Reading a nanobody interface on an anti-sigma factor antagonist

The surface this nanobody covers is mostly helical, with hydrophobic side chains set among charged ones and a few loop residues alongside. It belongs to an anti-sigma factor antagonist from Phycisphaerae. Nothing here has been measured: both the structures and the effects on binding come from computer prediction.

Target sequence: MNDRTPLKVTTSDHDGARVLHPQGEIGYQEAPEFRTFVRAAFDAKPRAVVVDLGGVAYMGTPGVATLVEGLQISKRVGIPLVVAAMNDRVRAIFEIARLHTVFKIAASVDEAVKP

Starting nanobody: QVQLVESGGGLVQPGGSLRLSCAASGSISDFNINGWYRQAPGKQRELVAHILLLDFAIYADSVKGRFTISRDNAKNTVYLQMNSLKPEDTAVYYCNEIVFENLDDRGRPPYGEESWGQGTQVTVSS

Predicted complex (target, then binder):
Amino acid sequence: MNDRTPLKVTTSDHDGARVLHPQGEIGYQEAPEFRTFVRAAFDAKPRAVVVDLGGVAYMGTPGVATLVEGLQISKRVGIPLVVAAMNDRVRAIFEIARLHTVFKIAASVDEAVKP
Amino acid sequence: QVQLVESGGGLVQPGGSLRLSCAASGSISDFNINGWYRQAPGKQRELVAHILLLDFAIYADSVKGRFTISRDNAKNTVYLQMNSLKPEDTAVYYCNEIVFENLDDRGRPPYGEESWGQGTQVTVSS
């Protein structure tokens, strides 16, 4: 059995924005489930989709790829995607992959949900 | 260690088309992030297009609808198709590549190396 804590994803709504709260780590094993939550968030047709990374201690390249898939959906359907509350480790991955130039990034969920 | 060679630049009339190529040599990677940038005389280098993970493409507003970035991973080549060219597209065009490994090792930061080509001139003039 895998020693890692299973991914838990909860959702909340703030003024029409749909917020995903993944908790744990998002690597190869977790990415398929996380993708399902991201797609469902966009299917709800909110004002914006916010991914709260504050509970995410680690994100491997498959997890980052899932966020890029979300950005593709965001552009296709016209619903903004905001990533929020990244720790320094996850932010470093974004910067190496140049994703900080294309994602809307907020320091907190409160900032991310503002219209 | 990756060497990038641009080609396909030249002189073209307004409304014309050019296709730039960026061939990589010596590159070994599970992931590549590629981009095209341009620099006109007296101006800062600016992004034209990025092609990211999963071939997600991002364009500068000034080129949306006219330029298309693509890549052929089997040939290690990135392309920029430029249609409806305007005099303000005149610049030296540079390709770049970030090569990094996915290290699913929680104890190690990801590693990446950025490389730039030498540039190819595009001139749009009557």

Residues are numbered sequentially along each chain, not by an antibody scheme. Every mutation is in the nanobody, and each mutant is compared with the parent sequence, meaning the best design so far.

Does F100Y make this nanobody a weaker binder of the target? Prediction: no, binding is about unchanged. In CDR3, F100 rests against target I96, and tyrosine does the same. The added hydroxyl appears to bring nothing useful to this hydrophobic contact, so the parent sequence stays.

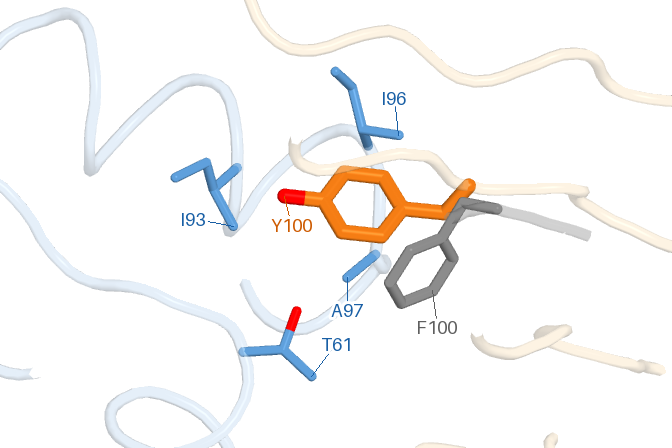
F100Y near target I93, I96 and A97, with the old side chain in gray, the new one in orange and target residues in blue. Only one of the repeated predictions is pictured each time, with dashes for its possible hydrogen bonds; the text goes by what most predictions agree on, which may be fewer bonds.

Weaker or stronger: the binder with I33T/L52T/L53S/R106M? Prediction: weaker. In the parent, I33 in CDR1 meets target A97, L52 in CDR2 meets target V102, and L53 grazes target T61, V64 and V68. R106 in CDR3 forms a salt bridge with target E25. The mutant cannot be placed with confidence. Making three hydrophobic side chains small and polar may cost packing, but no single mutation can be blamed.

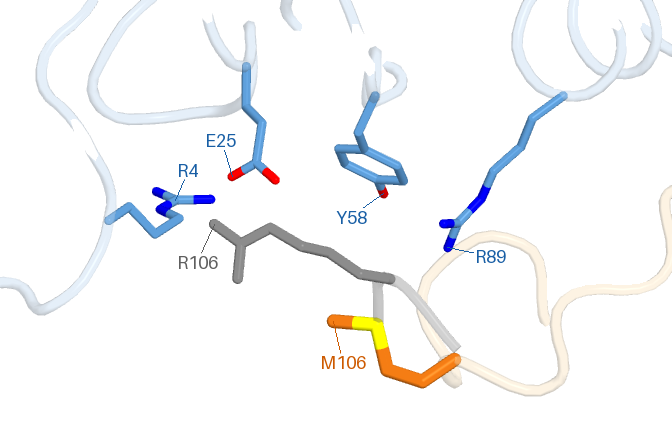
R106M, overlaid on the parent's pose, near target R4, E25 and Y58.

Suppose we drop F56K/R106Y from the panel. Would that mean missing a better binder? Prediction: no, binding declines. F56 in CDR2 lies against target L71, Q72 and K75, while R106 touches target R4 and Y58 besides pairing with E25. No reliable pose emerges for the mutant. Lysine would replace a flat ring with a positive charge beside target K75, a plausible cause, though R106Y is not tested separately.

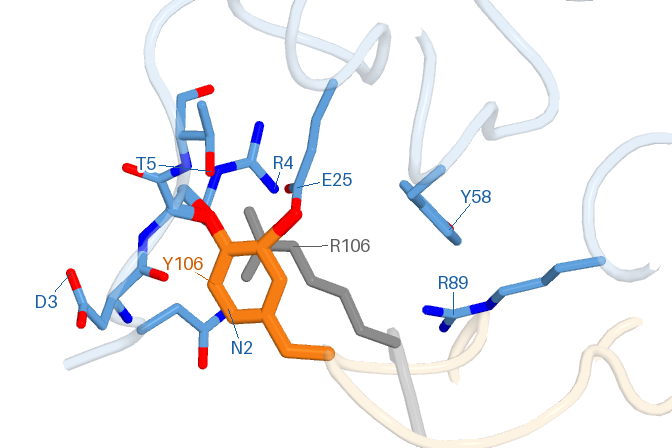
R106Y near target R4, E25, Y58 and R89.

If we introduce F31W/E114L, does binding go down? Prediction: no, it holds steady. In CDR1, the larger W31 keeps the contact with target T61 and also reaches P62 and A65. In CDR3, L114 gives up the salt bridge that E114 makes with target R98. The changes may offset each other, or both may matter little. Neither is kept.

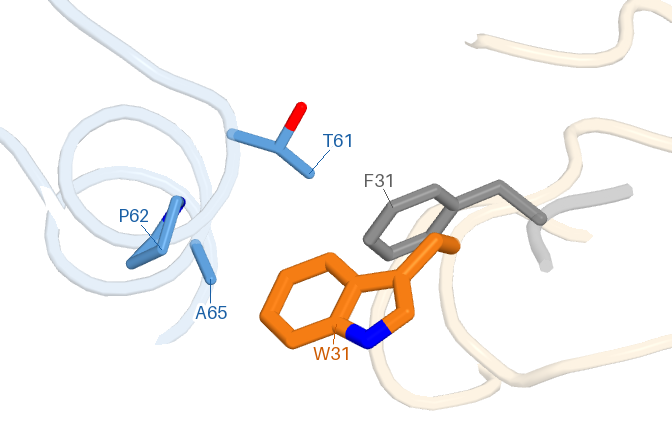
F31W beside target T61, P62 and A65.

Might the G107N mutant be expected to bind the target more poorly? Prediction: no, it should bind better. G107 in CDR3 only brushes target R89, and asparagine makes no lasting target contact. The gains lie nearby, where nanobody L103 now meets target I93 and D104 hydrogen-bonds to target T61. Replacing a flexible glycine may favor a better-fitting loop shape. G107N enters the parent sequence.

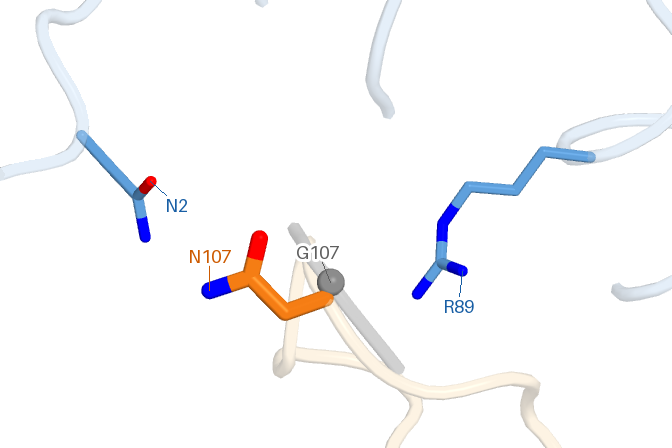
G107N with target N2 and R89.

Does R106P weaken binding to the target? Prediction: no, it stays about the same. Proline keeps the contact with target Y58 but loses the salt bridge to E25. That bridge therefore looks dispensable here, and its loss alone is a doubtful explanation for the earlier mutants involving R106. The parent sequence keeps arginine.

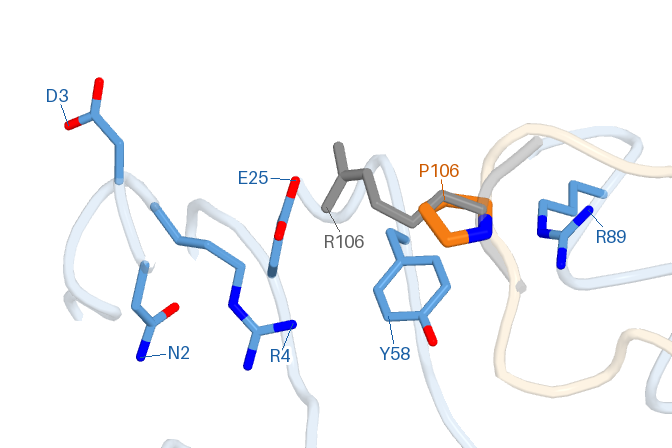
R106P near target R4, E25 and Y58.

Weaker or stronger: the binder with I33V/L54I? Prediction: stronger. V33 stays on target A97 but no longer reaches R98. In CDR2, I54 keeps target V68 and E69 while letting go of Q72. Nanobody D104 also loses hydrogen bonds to target Y58 and T61. These losses do not explain the improvement, and neither mutation can claim it alone. Both are carried forward.

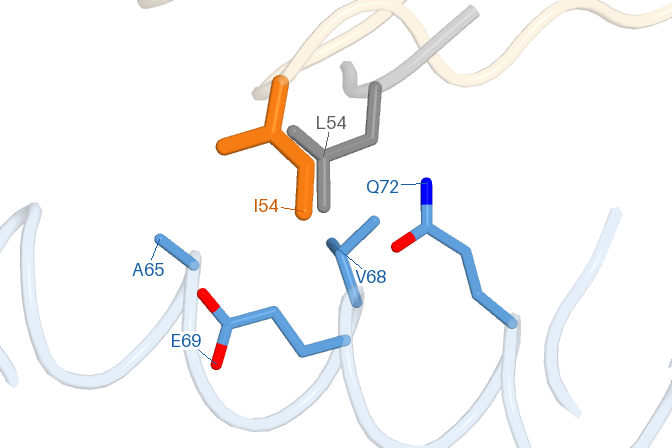
L54I beside target A65, V68, E69 and Q72.

Would leaving out I54F/D105K mean missing a better binder? Prediction: no, binding falls. F54 sits on target A65 instead of V68 and E69, and neighboring L53 loses target V64. In CDR3, D105 makes a backbone hydrogen bond to target R89, whereas K105 only skims R89 and Y58. Nanobody D104 regains a bond to the target T61 backbone. The ring may be too bulky, or the lysine unwelcome near an arginine. The pair is set aside.

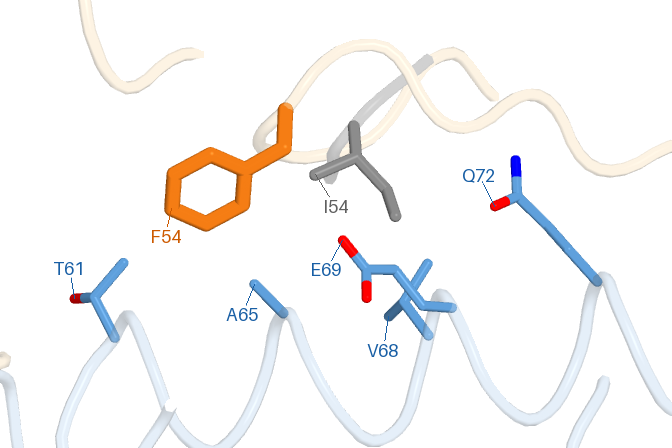
I54F near target A65, V68 and E69.

If we introduce F56P, does binding go down? Prediction: yes, it drops sharply. The parent's F56 spreads across target V68, L71, Q72 and K75, and with proline there the complex has no trustworthy pose. Proline cannot cover the same area and also constrains the backbone, so lost packing and a distorted CDR2 are both possible. This single mutation marks F56 as a residue to protect.

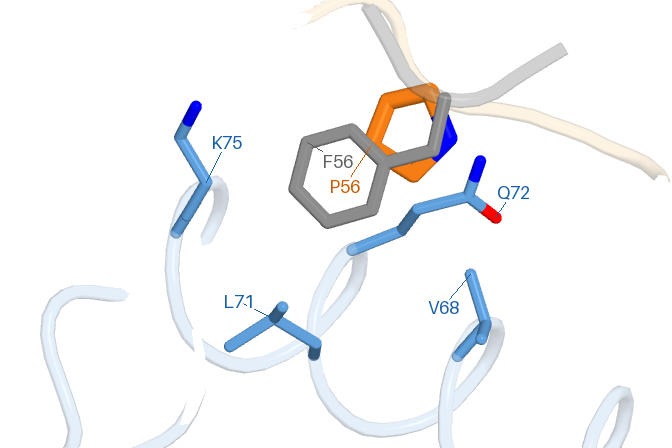
F56P, superimposed on the parent's pose, with target V68, L71, Q72 and K75.

Might L53R/R106N/P110K/Y111I be expected to bind more poorly? Prediction: yes, much more poorly. In the parent, L53 touches target V64 and R106 pairs with target E25. Further along CDR3, P110 lies on target R89, I93 and I96, and Y111 grazes I96. The mutant's placement is uncertain. Putting positive charges at two largely hydrophobic contacts is a likely problem, although the four effects cannot be separated.

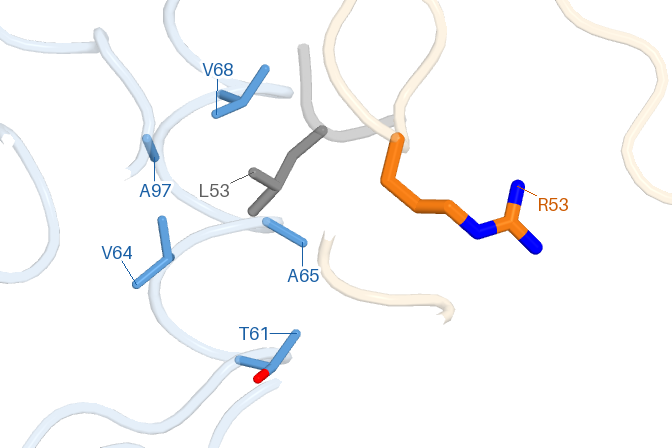
L53R, overlaid on the parent's pose, near target V64, A65 and V68.

Does L103A make the nanobody a weaker binder? Prediction: no, a stronger one. L103 in CDR3 presses on target T61 and I93 and makes a backbone hydrogen bond to R89, while alanine only brushes them. Elsewhere, nanobody F31 gains target V64, V33 gains R98 and L52 gains V102, though nanobody H50 and E114 lose their contacts with target R98. The smaller side chain may let the other loops settle closer. L103A joins the parent sequence.

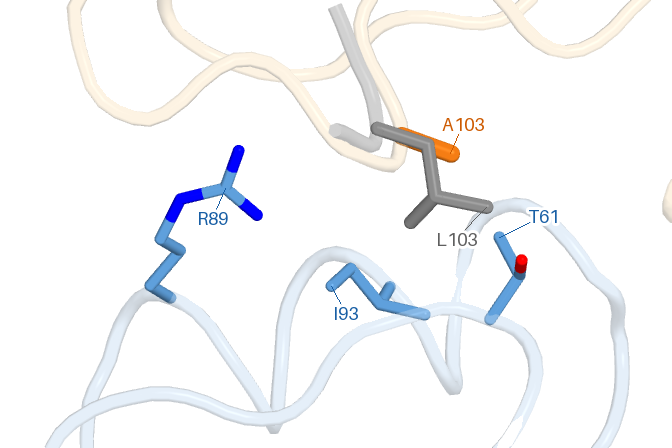
L103A beside target T61, R89 and I93.

Weaker or stronger: the binder with F31Y/L53I/F100I/Y111T? Prediction: stronger. I53 keeps target V64, A65 and V68 and adds L99. Y31 retains target T61 but leaves V64 and I93, and I100 holds target I96 and A97 but also leaves I93. T111, like the tyrosine before it, hardly touches target I96. Nanobody H50 returns to target R98 as V33 leaves it, and A103 gains a backbone hydrogen bond to target R89. A snugger hydrophobic fit at I53 could contribute, but the credit belongs to the group. All four are kept.

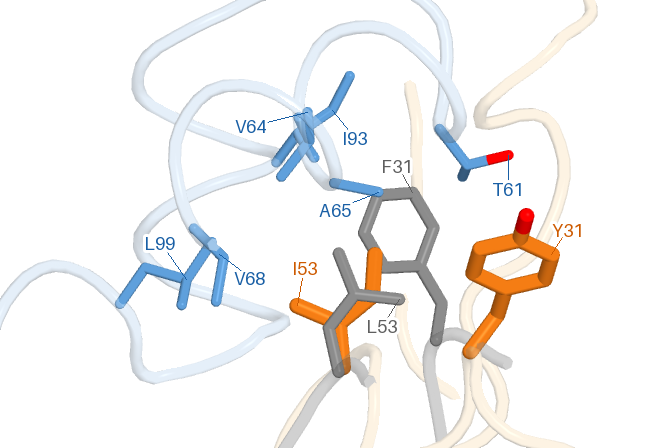
L53I and F31Y with target T61, V64, A65, V68, I93 and L99.

Suppose we drop D105G. Would we miss a better binder? Prediction: no, binding declines. Glycine keeps the backbone hydrogen bond to target R89 and adds one to Y58, and nanobody R106 also bonds to R89. However, nanobody N102 and A103 lose their backbone bonds to target R89, and D104 loses its bond to the target T61 backbone. Aspartate may help hold the loop in a shape that supports its neighbors, so it stays.

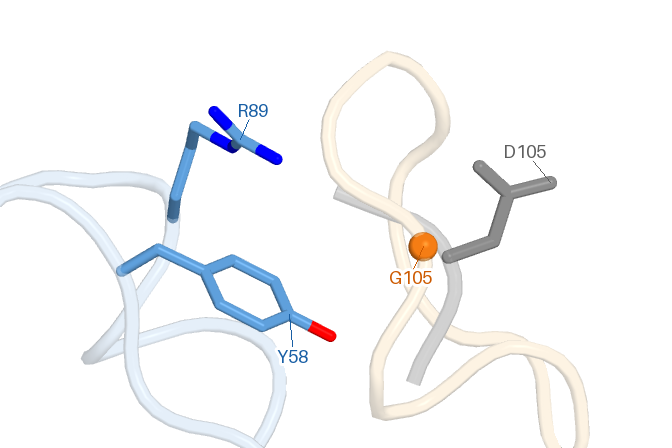
D105G near target Y58 and R89.

If we introduce D105Y/T111W, does binding go down? Prediction: yes, by a large margin. Y105 lies against target Y58, G60 and I93 and hydrogen-bonds to Y58, M59 and R89, while W111 still only skims target I96. New polar contacts form elsewhere, including the salt bridge from nanobody E114 to target R98. Yet N102 and A103 again lose target R89, and I53 loses target L99. Those losses may outweigh the additions, though the two mutations are not separated here.

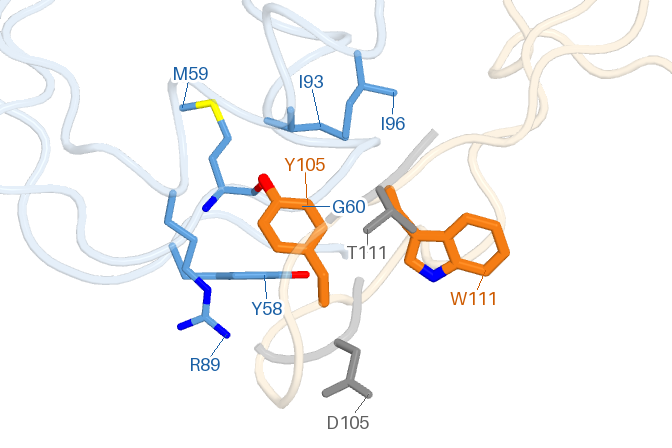
D105Y and T111W with target Y58, M59, G60, R89, I93 and I96.

Might I100Q/D105G be expected to bind more poorly? Prediction: yes, far more poorly. Q100 keeps target I96 but loses A97, and G105 now only grazes target Y58. Nanobody I53 gains target T61, but the backbone bonds from N102 and A103 to target R89 and from D104 to target Y58 disappear. Since D105G alone costs less in the same parent, glutamine probably adds to the damage by placing a polar amide on a hydrophobic patch.

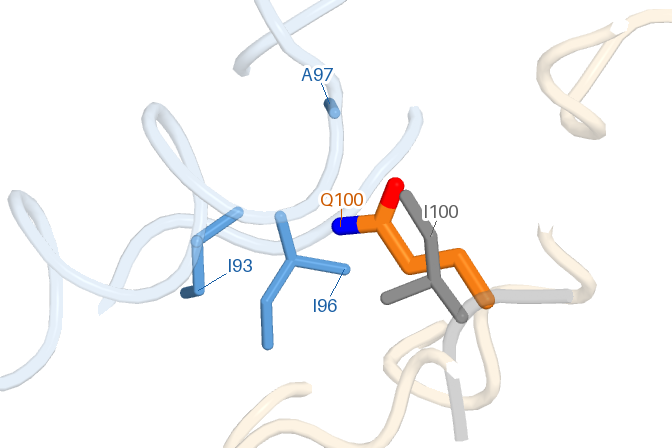
I100Q beside target I93, I96 and A97.

The best design overall carries F31Y/I33V/L53I/L54I/F100I/L103A/G107N/Y111T. It is predicted to bind far better than the starting nanobody, with moderate confidence in the modelled interface.

Final nanobody: QVQLVESGGGLVQPGGSLRLSCAASGSISDYNVNGWYRQAPGKQRELVAHILIIDFAIYADSVKGRFTISRDNAKNTVYLQMNSLKPEDTAVYYCNEIVIENADDRNRPPTGEESWGQGTQVTVSS

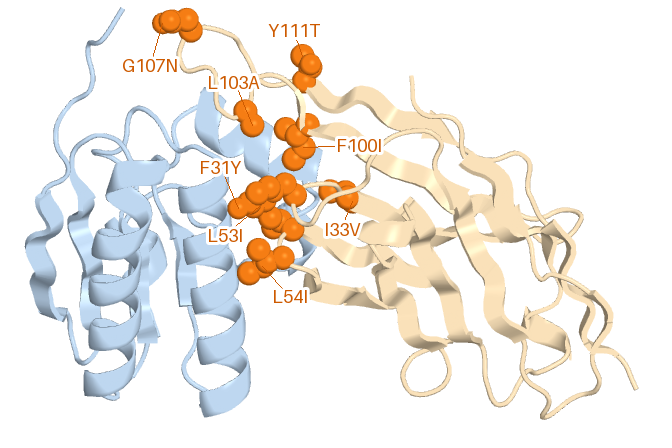
The final complex, with the target in pale blue, the nanobody in pale orange and side chains that differ from the start as orange spheres.

What does this target want from a binder? The predictions favor hydrophobic CDR2 side chains along the target helix running from V64 to K75. The clearest case is phenylalanine at nanobody position 56, with isoleucines at 53 and 54 beside it, and L52 and I58 covering target V102. Against target I96 and A97, they favor a hydrophobic residue at nanobody position 100, flanked in the best design by V33 and P110.

In CDR3, the predictions favor a small alanine at 103, asparagine over glycine at 107, and aspartate at 105, in a loop whose backbone bonds to target R89. The salt bridges to target E25 and R98 appear less important. They disfavor proline at nanobody position 56, glycine at 105 and probably glutamine at 100. On the weaker evidence of combined mutations, also avoid charged or polar residues at the hydrophobic contacts, and a bulky ring at 54 or 105.